# Editing a minibinder against a DUF3617 family protein from Pseudocitrobacter faecalis

Target sequence: MKRVKLAAIFAFTLAGSHSAMALDIQPGEWVRESTGKTTHVCYTEKMVAHLKKISPGNETTKEGCTNKYTKNTDTLLVNETICYKQDTKMHSVVEEKKISDTELRMNIKMDLESGGKKASFNTETVEKFVGKECSEASKGKAQK

Starting binder, 67 residues: EEEEEEEVEREALKFMFGRVAVIIRDAADSLSESSARSESTSVEAATGEELKLLKNIYEEFMSDLIQ

The predicted pose of the binder on its target:
């Protein structure tokens, strides 16, 4: 008797349009290349699954910070965070692009004003898929 | 439920912010290494210190946001 599963399949067709508009990072070990450093990181199914549930456009404000995911498509996730605390303003824009099932690129643009001083940071990192099984070394760094 | 949606967004933020914080720290470390190598020129040392400050502030703010 498979009638219940057939109905679930049709429901997934509607959810498919929802899932097709969300960044899908393959769980497992990735190697990150950024500014002179190579880092192995482990992305669990639970970590990456949360991205599929993000609806772009909603703002969350907490503790002087406002956070919004402005885009979430199958190839692009964009997060914007603005914080005002005391004499400090921080504005970050993080864009994550899926180049392929095995390659991600993240662009980070961040501007800081504190006490009349300014600092800015703009970089691109590349992550490449290693495999579904995470090494012990990779497990401690992805969670920070 | 609304609590479930908030948890999803918080966990997604944790995932992104943790990755970003490490990337900033690595950049600051790399520029500090370059600054040490160019200690015969006075300009580049300030950039590494600015990134270190930015990293510390970013971590503080994001810790509050994801709680």
């Amino acid at each position: 008797m498979k009638r219940v599963k057939l109905a679930a399949i049709f429901a997934f067709t509607l959810a498919g349009s929802h899932s097709a508009m969300a960044l899908d990072i393959q769980p497992g070990e990735w190697v990150r290349e950024s500014t002179g450093k190579t880092t192995h990181v482990c992305y669990t199914e639970k970590m990456v699954a949360h991205l599929k549930k993000i609806s772009p456009g909603n703002e969350t404000t907490k503790e002087g910070c406002t956070n919004k995911y402005t885009k979430n498509t199958d190839t692009l996730l964009v997060n914007e965070t603005i914080c005002y605390k005391q004499d400090t303003k921080m504005h970050s824009v993080v864009e994550e692009k899926k180049i392929s099932d095995t390659e991600l690129r993240m662009n980070i643009k961040m501007d800081l004003e504190s006490g009349g001083k300014k600092a800015s940071f703009n970089t691109e990192t590349v992550e490449k898929f290693v495999g579904k099984e995470c090494s012990e070394a990779s497990k401690g760094k992805a969670q920070k | 439920e609304e609590e479930e949606e908030e948890e999803v967004e918080r966990e997604a933020l944790k995932f992104m912010f943790g990755r970003v914080a490490v990337i900033i720290r690595d950049a600051a470390d790399s520029l500090s290494e370059s600054s040490a190598r160019s200690e015969s020129t006075s300009v580049e040392a300030a950039t590494g210190e600015e990134l270190k400050l930015l990293k510390n502030i970013y971590e503080e703010f994001m810790s509050d946001l994801i709680q």

Nothing was measured in the laboratory; all structures and effects on binding are computed predictions.

## F15Y/E50Y/L54I

Binder Phe15, in helix 1, lay among target Ile25, Tyr43, Met47, Val48 and Leu51. In helix 2, Glu50 grazed target Lys118 and Ala119, and Leu54 met target Met110 and Leu112. All told, the variant was predicted to bind more weakly than the starting design, which remained the running best.

Tyr15 kept only target Met47, Ile54 kept only Leu112, and Tyr50 found no stable partner. The added hydroxyl may have suited the largely nonpolar pocket poorly, although the loss at position 54 could also have mattered.

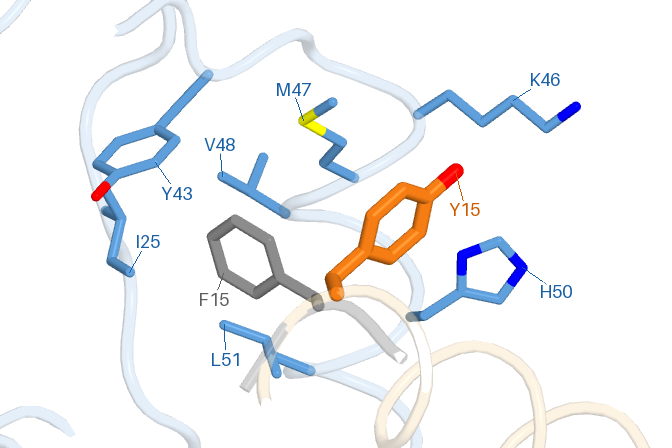
F15Y beside target Ile25, Tyr43, Met47, Val48 and Leu51, with the old side chain gray, the new one orange and target residues blue. Throughout, dashed lines are the polar contacts of just the one model drawn; the description keeps to bonds found in a majority of the models.

## F17H/R25Q/E60D

Binder Phe17 brushed target Asn67, Asn79 and Thr81, Arg25 sat near the like-charged target Lys144, and Glu60 had no lasting contact. Judged against the running best, the edits conferred essentially no change in predicted binding and were not kept.

None of the new residues engaged the target steadily. These positions seemed peripheral, and removing the possible repulsion brought no evident benefit.

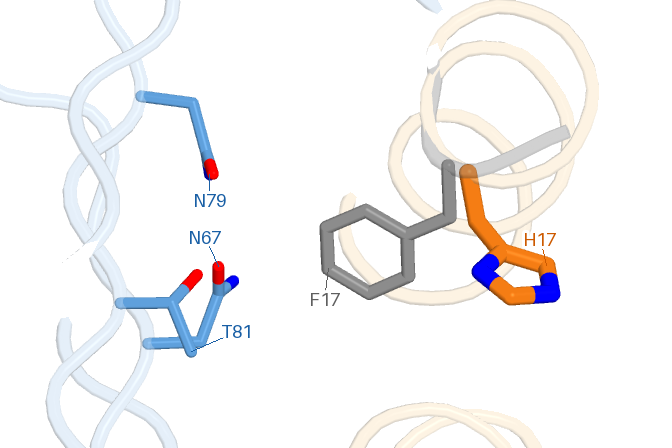
F17H with target Asn67, Asn79 and Thr81.

## A12M/R19K/D64W

Binder Ala12 touched target Ile54. Arg19, near target Arg32, formed salt bridges with Glu96 and Glu127 and a hydrogen bond with Tyr43. Binder Asp64 lay against target Glu63 and paired with Lys85. With these edits, the modelled binder appeared to bind about as tightly, and the running best stood.

Lys19 preserved the salt bridges and hydrogen bond, suggesting that another positive side chain could serve. Met12 additionally reached target Met47, His50 and Leu51, but binder Phe15 lost Leu51, and Trp64 kept its neighbors without the salt bridge. Gains and losses may have cancelled.

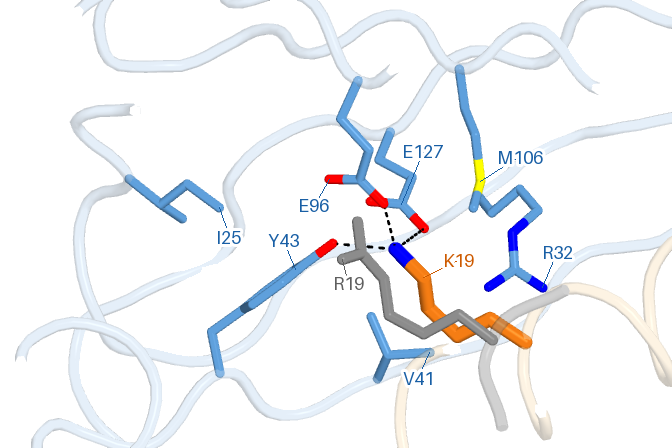
R19K with target Arg32, Tyr43, Glu96 and Glu127.

## F15L/I23Y/R25L

Binder Phe15 occupied its nonpolar pocket, Ile23 rested against target Arg32, Ile108 and Thr125, and Arg25 was near target Lys144. With these edits made, predicted binding was far poorer, and they were dropped.

No reliable bound arrangement emerged. Leucine may have underfilled the pocket, or tyrosine may have been too bulky against the target's strands.

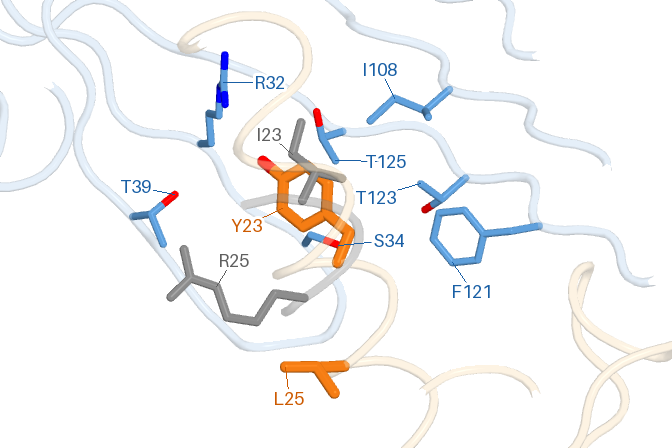
I23Y and R25L with target Arg32, Ile108, Phe121 and Thr125.

## F15L/V20T/L65E

Besides Phe15 in its pocket, this variant changed binder Val20, which contacted target Val94 and Ile108, and Leu65, which contacted target Cys65. All told, it was predicted to bind far more weakly and was discarded.

Its placement on the target was uncertain. F15L was shared with the previous variant, but a hydroxyl at position 20 and a charge at 65 could also have disrupted nonpolar contacts.

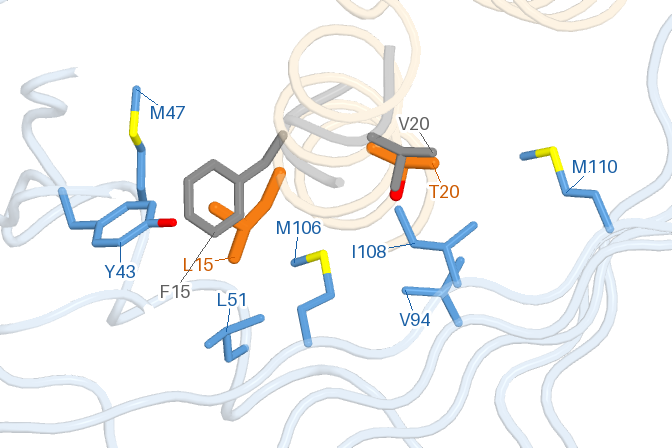
F15L and V20T with target Tyr43, Met47, Leu51, Val94 and Ile108.

## V20Y/I24Y/Y58L

Binder Val20 faced target Val94 and Ile108, Ile24 faced Met110 and Phe121, and Tyr58 faced Met90 and Met110. Judged against the running best, the edits greatly diminished predicted binding and were rejected.

The complex could not be modelled with confidence. New rings on helix 1 may have crowded the target's strands while the smaller Leu58 left a gap, so hydrophobicity alone seemed insufficient.

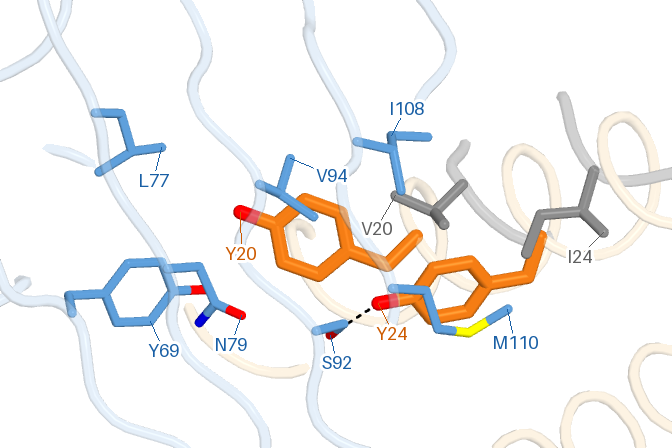
V20Y and I24Y with target Val94, Ile108 and Met110.

## A12G/L13M/E50L

Binder Ala12 touched target Ile54, and Glu50 skimmed target Lys118 and Ala119. Binder Leu13 met target Asn67 and Tyr69, with a backbone hydrogen bond to the latter. With these edits, the binder appeared to bind about as tightly in the prediction, so the running best was unchanged.

Gly12 only grazed target His50, Met13 only grazed Asn67 and Tyr69, and Leu50 had no steady partner. The lost contacts were perhaps dispensable, or offset by new ones such as a salt bridge from binder Glu33 to target Lys37.

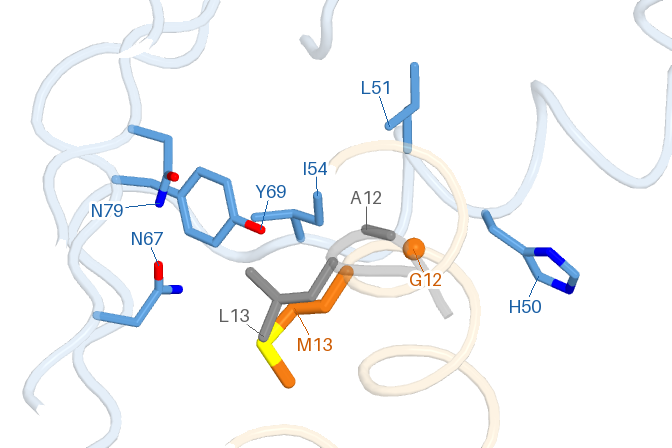
L13M and A12G with target His50, Ile54, Asn67 and Tyr69.

## G18R/I24E/A27I

Binder Gly18 lay at the edge of target Lys144, Ile24 contacted target Met110 and Phe121, and Ala27 contacted target Thr35 and Phe121. Once these edits were made, binding was expected to be far poorer, and none was retained.

No dependable complex was obtained. A carboxylate against methionine and phenylalanine was a plausible cause, since burying a charge is costly, but the larger side chains at 18 and 27 may also have interfered.

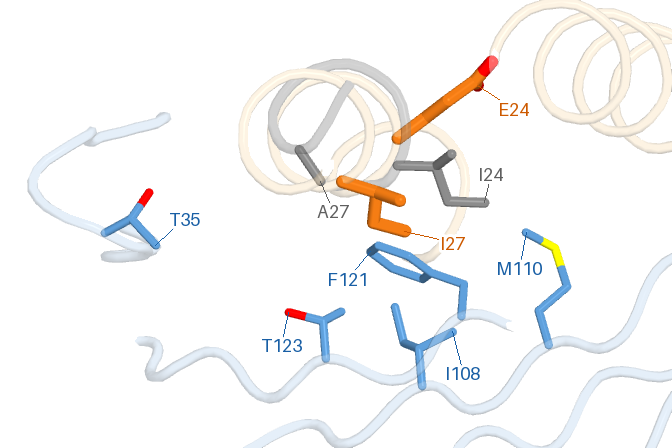
A27I and I24E with target Thr35, Met110 and Phe121.

## E9L/I24M/A46I

Binder Glu9 hydrogen-bonded to target Thr60, Ile24 met target Met110 and Phe121, and Ala46, in the loop between the helices, had no stable contact. All told, the variant was predicted to bind more strongly and became the running best.

Leu9 exchanged the hydrogen bond for contact with target Ile54 and Tyr69. Met24 retained both partners, and Ile46 reached target Phe121. Broader nonpolar contact probably helped, although no edit could be credited individually.

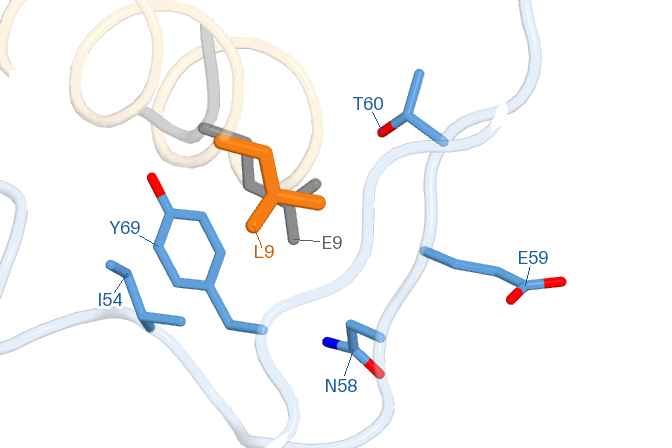
E9L with target Ile54, Thr60 and Tyr69.

## M16S/A27R/Y58E

Binder Met16 lay against target Asn79 and Val94, Ala27 against Thr35 and Phe121, and Tyr58 against Met90 and Met110. Judged against the new running best, the edits sharply diminished predicted binding and were set aside.

The binder had no well-defined position. Serine removed nonpolar bulk, glutamate put a charge beside methionines, and arginine may not have fitted where alanine had; any of these could have contributed.

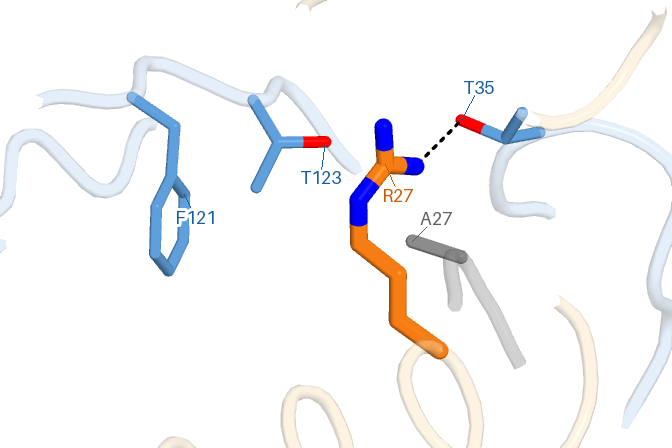
A27R with target Thr35, Phe121 and Thr123.

## L54D/Y58R/L65Q

Along binder helix 2, Leu54 contacted target Met110 and Leu112, Tyr58 contacted Met90 and Met110, and Leu65 contacted Cys65 and Asn67. With these edits, the binder was predicted to bind far less tightly, and the running best was retained.

No trustworthy binding geometry was found. Making this face charged and polar probably removed its match to the target's nonpolar side chains.

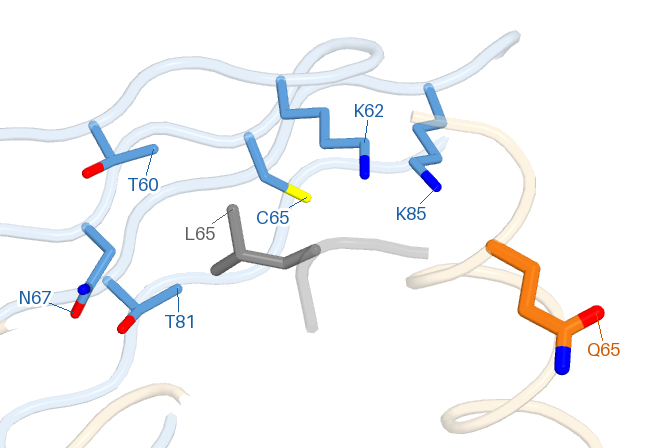
L65Q, laid onto the earlier design's pose, with target Lys62, Cys65 and Asn67.

## L13A/T41P/V43L

Binder Leu13 touched target Asn67, while the binder's loop residues Thr41 and Val43 made no lasting contact. With these edits made, predicted binding was better, and all were carried forward into a new running best.

Ala13 only brushed target Asn67 and Tyr69, and Pro41 and Leu43 did not engage the target. Binder Leu9 gained target Thr60, Phe17 gained Asn67, and Met16 moved from Asn79 and Val94 to Leu77. Alanine may have let helix 1 settle differently, or proline may have stiffened the loop; the contacts did not clearly explain the gain.

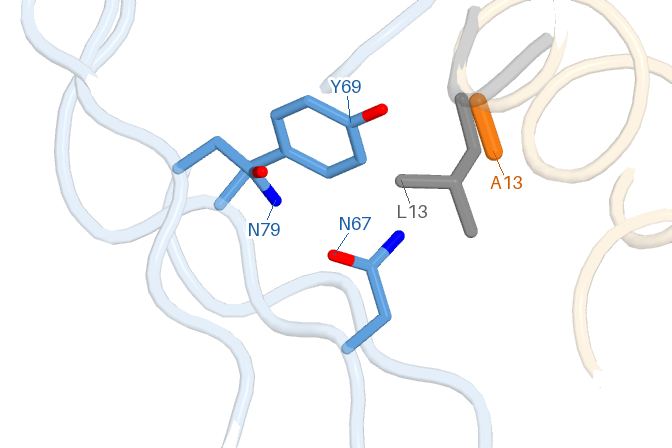
L13A with target Asn67, Tyr69 and Asn79.

## I23E/M24I/D26Y

Binder Ile23 met target Arg32, Ile108 and Thr125, Met24 met Met110 and Phe121, and Asp26 lay against Lys37. All told, the variant was predicted to bind far more weakly and was not adopted.

Glu23 hydrogen-bonded to target Ser34 but lay against Met106, Ile108 and Thr125. Ile24 lost target Phe121, and Tyr26 spread across Ser34, Lys37 and Thr39. Because isoleucine had served at position 24 in the starting design, the partly buried charge at 23 seemed a likelier cause.

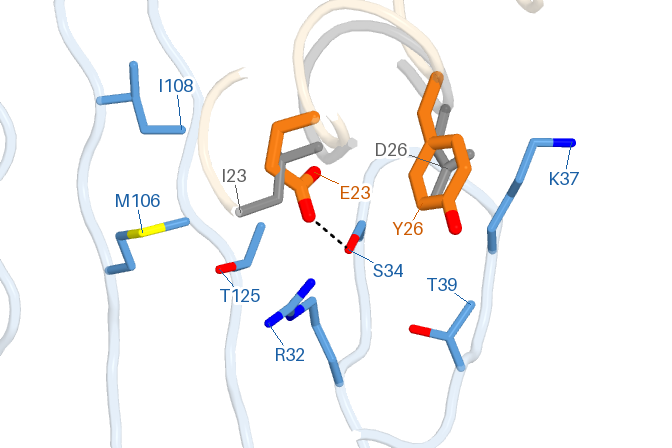
I23E and D26Y with target Arg32, Ser34, Lys37, Thr39 and Ile108.

## F15M/I46M/Q67Y

Binder Phe15 filled its pocket, Ile46 now only grazed target Ser120, and the terminal Gln67 grazed target Lys62. Judged against the running best, the edits conferred much weaker predicted binding and were dropped.

Met15 kept target Tyr43, Met47 and Leu51 but lost Ile25 and Val48. Met46 reached target Ala119 and Ser120, and Tyr67 made a backbone hydrogen bond to Lys62. Those peripheral gains apparently could not offset a less completely filled pocket.

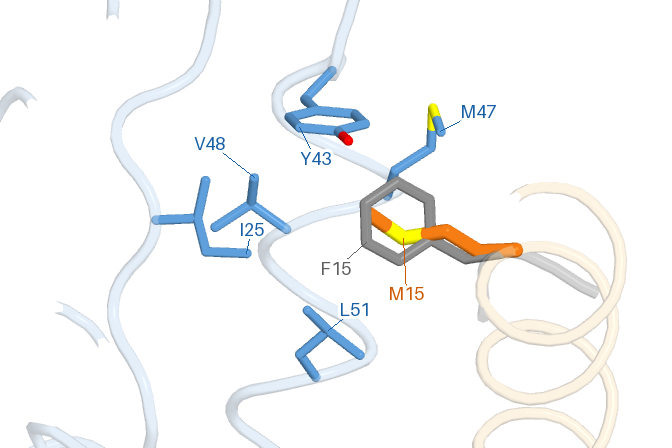
F15M with target Ile25, Tyr43, Met47, Val48 and Leu51.

## E6Q/A13V/M24Q

Binder Glu6 had no steady partner, Ala13 lightly touched target Asn67 and Tyr69, and Met24 contacted target Met110 and Phe121. With these edits, the modelled binder appeared to bind far less tightly, leaving the running best in place.

The bound arrangement was unresolved. Glutamine resembles methionine in length, but its amide probably suited the nonpolar patch poorly. Size alone was an unlikely problem at position 13, which had accommodated leucine and methionine, though valine's lower helix propensity may have mattered.

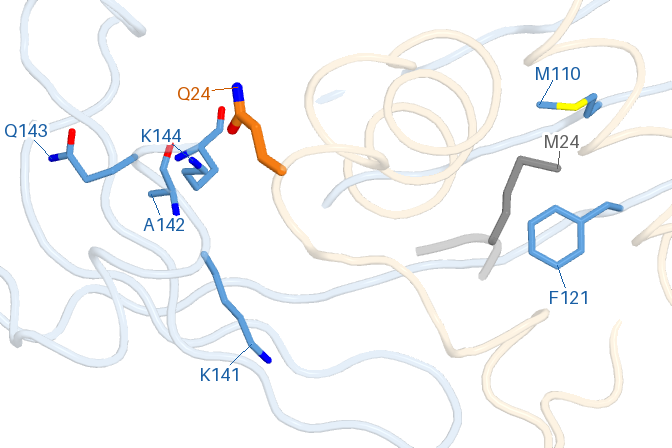
M24Q, laid onto the earlier design's pose, with target Met110 and Phe121.

## M16R/F61Y/L65D

Binder Met16 touched target Leu77, Phe61 sat among target Cys83, Lys85, Thr88 and Met90, and Leu65 met target Cys65 and Asn67. Once these edits were made, binding was expected to be far poorer, and the variant was rejected.

Arg16 formed a salt bridge with target Glu96 and hydrogen bonds to Asn79 and the backbone of Leu77 and Val94. Tyr61 left the phenylalanine's site for target Thr60, Lys62, Cys65 and Asn67, and Asp65 lost steady contact. The new polar bonds probably did not repay the cost of burying arginine and displacing nonpolar contacts.

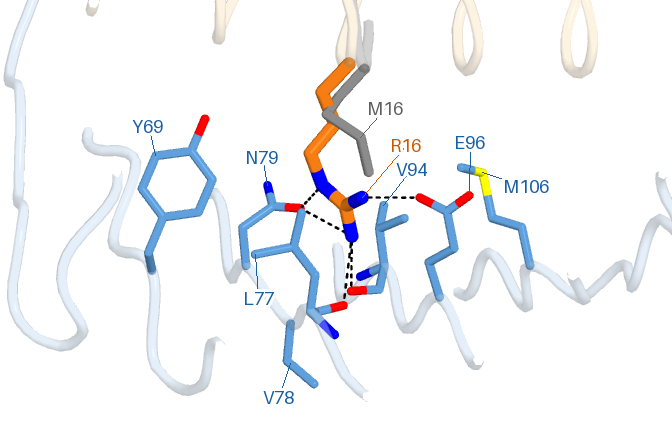
M16R with target Leu77, Asn79, Val94 and Glu96.

## R19L/S30A/E60D

Binder Arg19 bonded to target Tyr43, Glu96 and Glu127, Ser30 skimmed target Thr35 and Gly36, and Glu60 had no stable contact. All told, the variant was predicted to bind far more weakly and was discarded.

Leu19 touched target Val41 and Met106 but lost the salt bridges and hydrogen bond, while binder Phe15 lost target Ile25 and Val48. Ala30 met target Thr35, and Asp60 stayed unengaged. Since Lys19 and Asp60 had each appeared in variants with little predicted change, losing the positive charge was the likeliest cause.

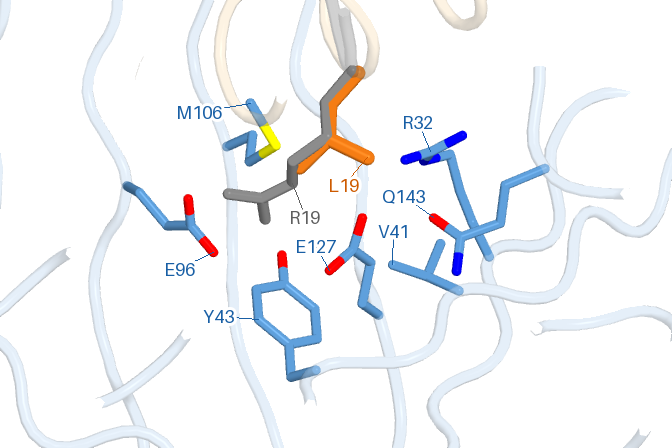
R19L with target Val41, Tyr43, Glu96, Met106 and Glu127.

## M24Y/L51I/L65G

Binder Met24 contacted target Met110 and Phe121, Leu51 also contacted Phe121, and Leu65 met Cys65 and Asn67. Judged against the running best, the edits greatly diminished predicted binding and were not kept.

The binder could not be placed reliably. Tyrosine and isoleucine may have upset the fit around target Phe121, while glycine removed a contacting side chain and could have loosened the end of helix 2.

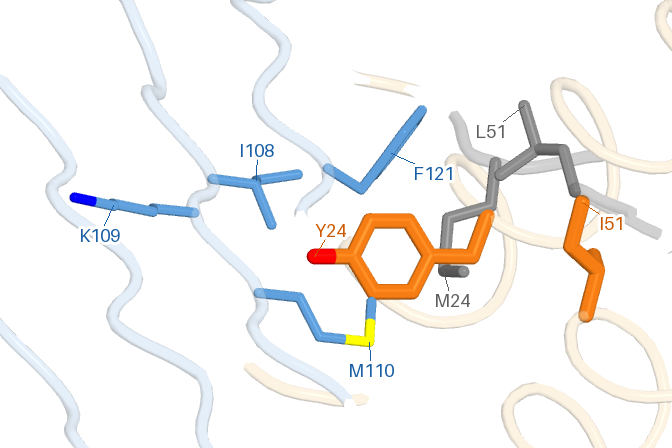
M24Y and L51I with target Ile108, Met110 and Phe121.

## Final design

The best design combined E9L/I24M/A46I with L13A/T41P/V43L. It was predicted to bind far better than the start, with a confidently modelled interface.

Final sequence: EEEEEEEVLREAAKFMFGRVAVIMRDAADSLSESSARSESPSLEAITGEELKLLKNIYEEFMSDLIQ

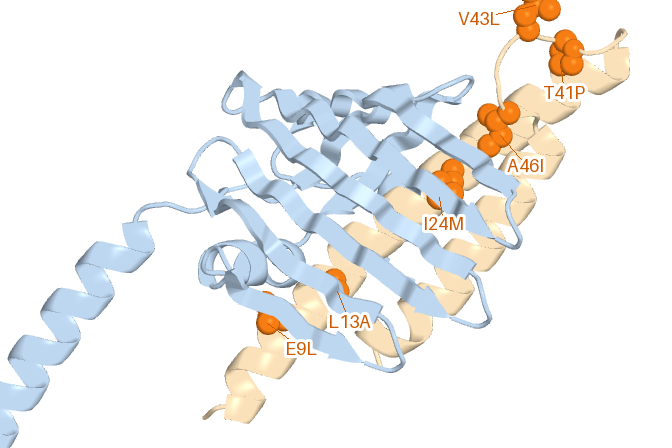
The whole final complex, with the target pale blue, the binder pale orange and side chains that differ from the start as orange spheres.

## What the target wants from a binder

The predictions favored a closely fitted nonpolar face with one positive anchor, although edits were always grouped and individual preferences remained inferences. On binder helix 1, Phe15 suited the pocket of target Ile25, Tyr43, Met47, Val48 and Leu51; every variant replacing it fared worse. Position 19 favored arginine or lysine opposite target Glu96 and Glu127. Leu9, Met16, Val20, Ile23, Met24 and a small Ala27 supplied the surrounding nonpolar contact.

On helix 2, the predictions favored Leu51, Leu54, Tyr58, Phe61 and Leu65, covering the target's surface from Phe121, Met110 and Leu112 across Met90 to Cys65. Binder positions 12, 13, 17, 25, 50, 60 and 64 tolerated at least some substitution.

The predictions disfavored polar or charged replacements at binder positions 16, 23, 24, 54, 58 and 65, tyrosine at 20, 23 or 24, larger residues at 27, and removal of the charge at 19. New hydrogen bonds and salt bridges did not rescue variants that disturbed the nonpolar fit.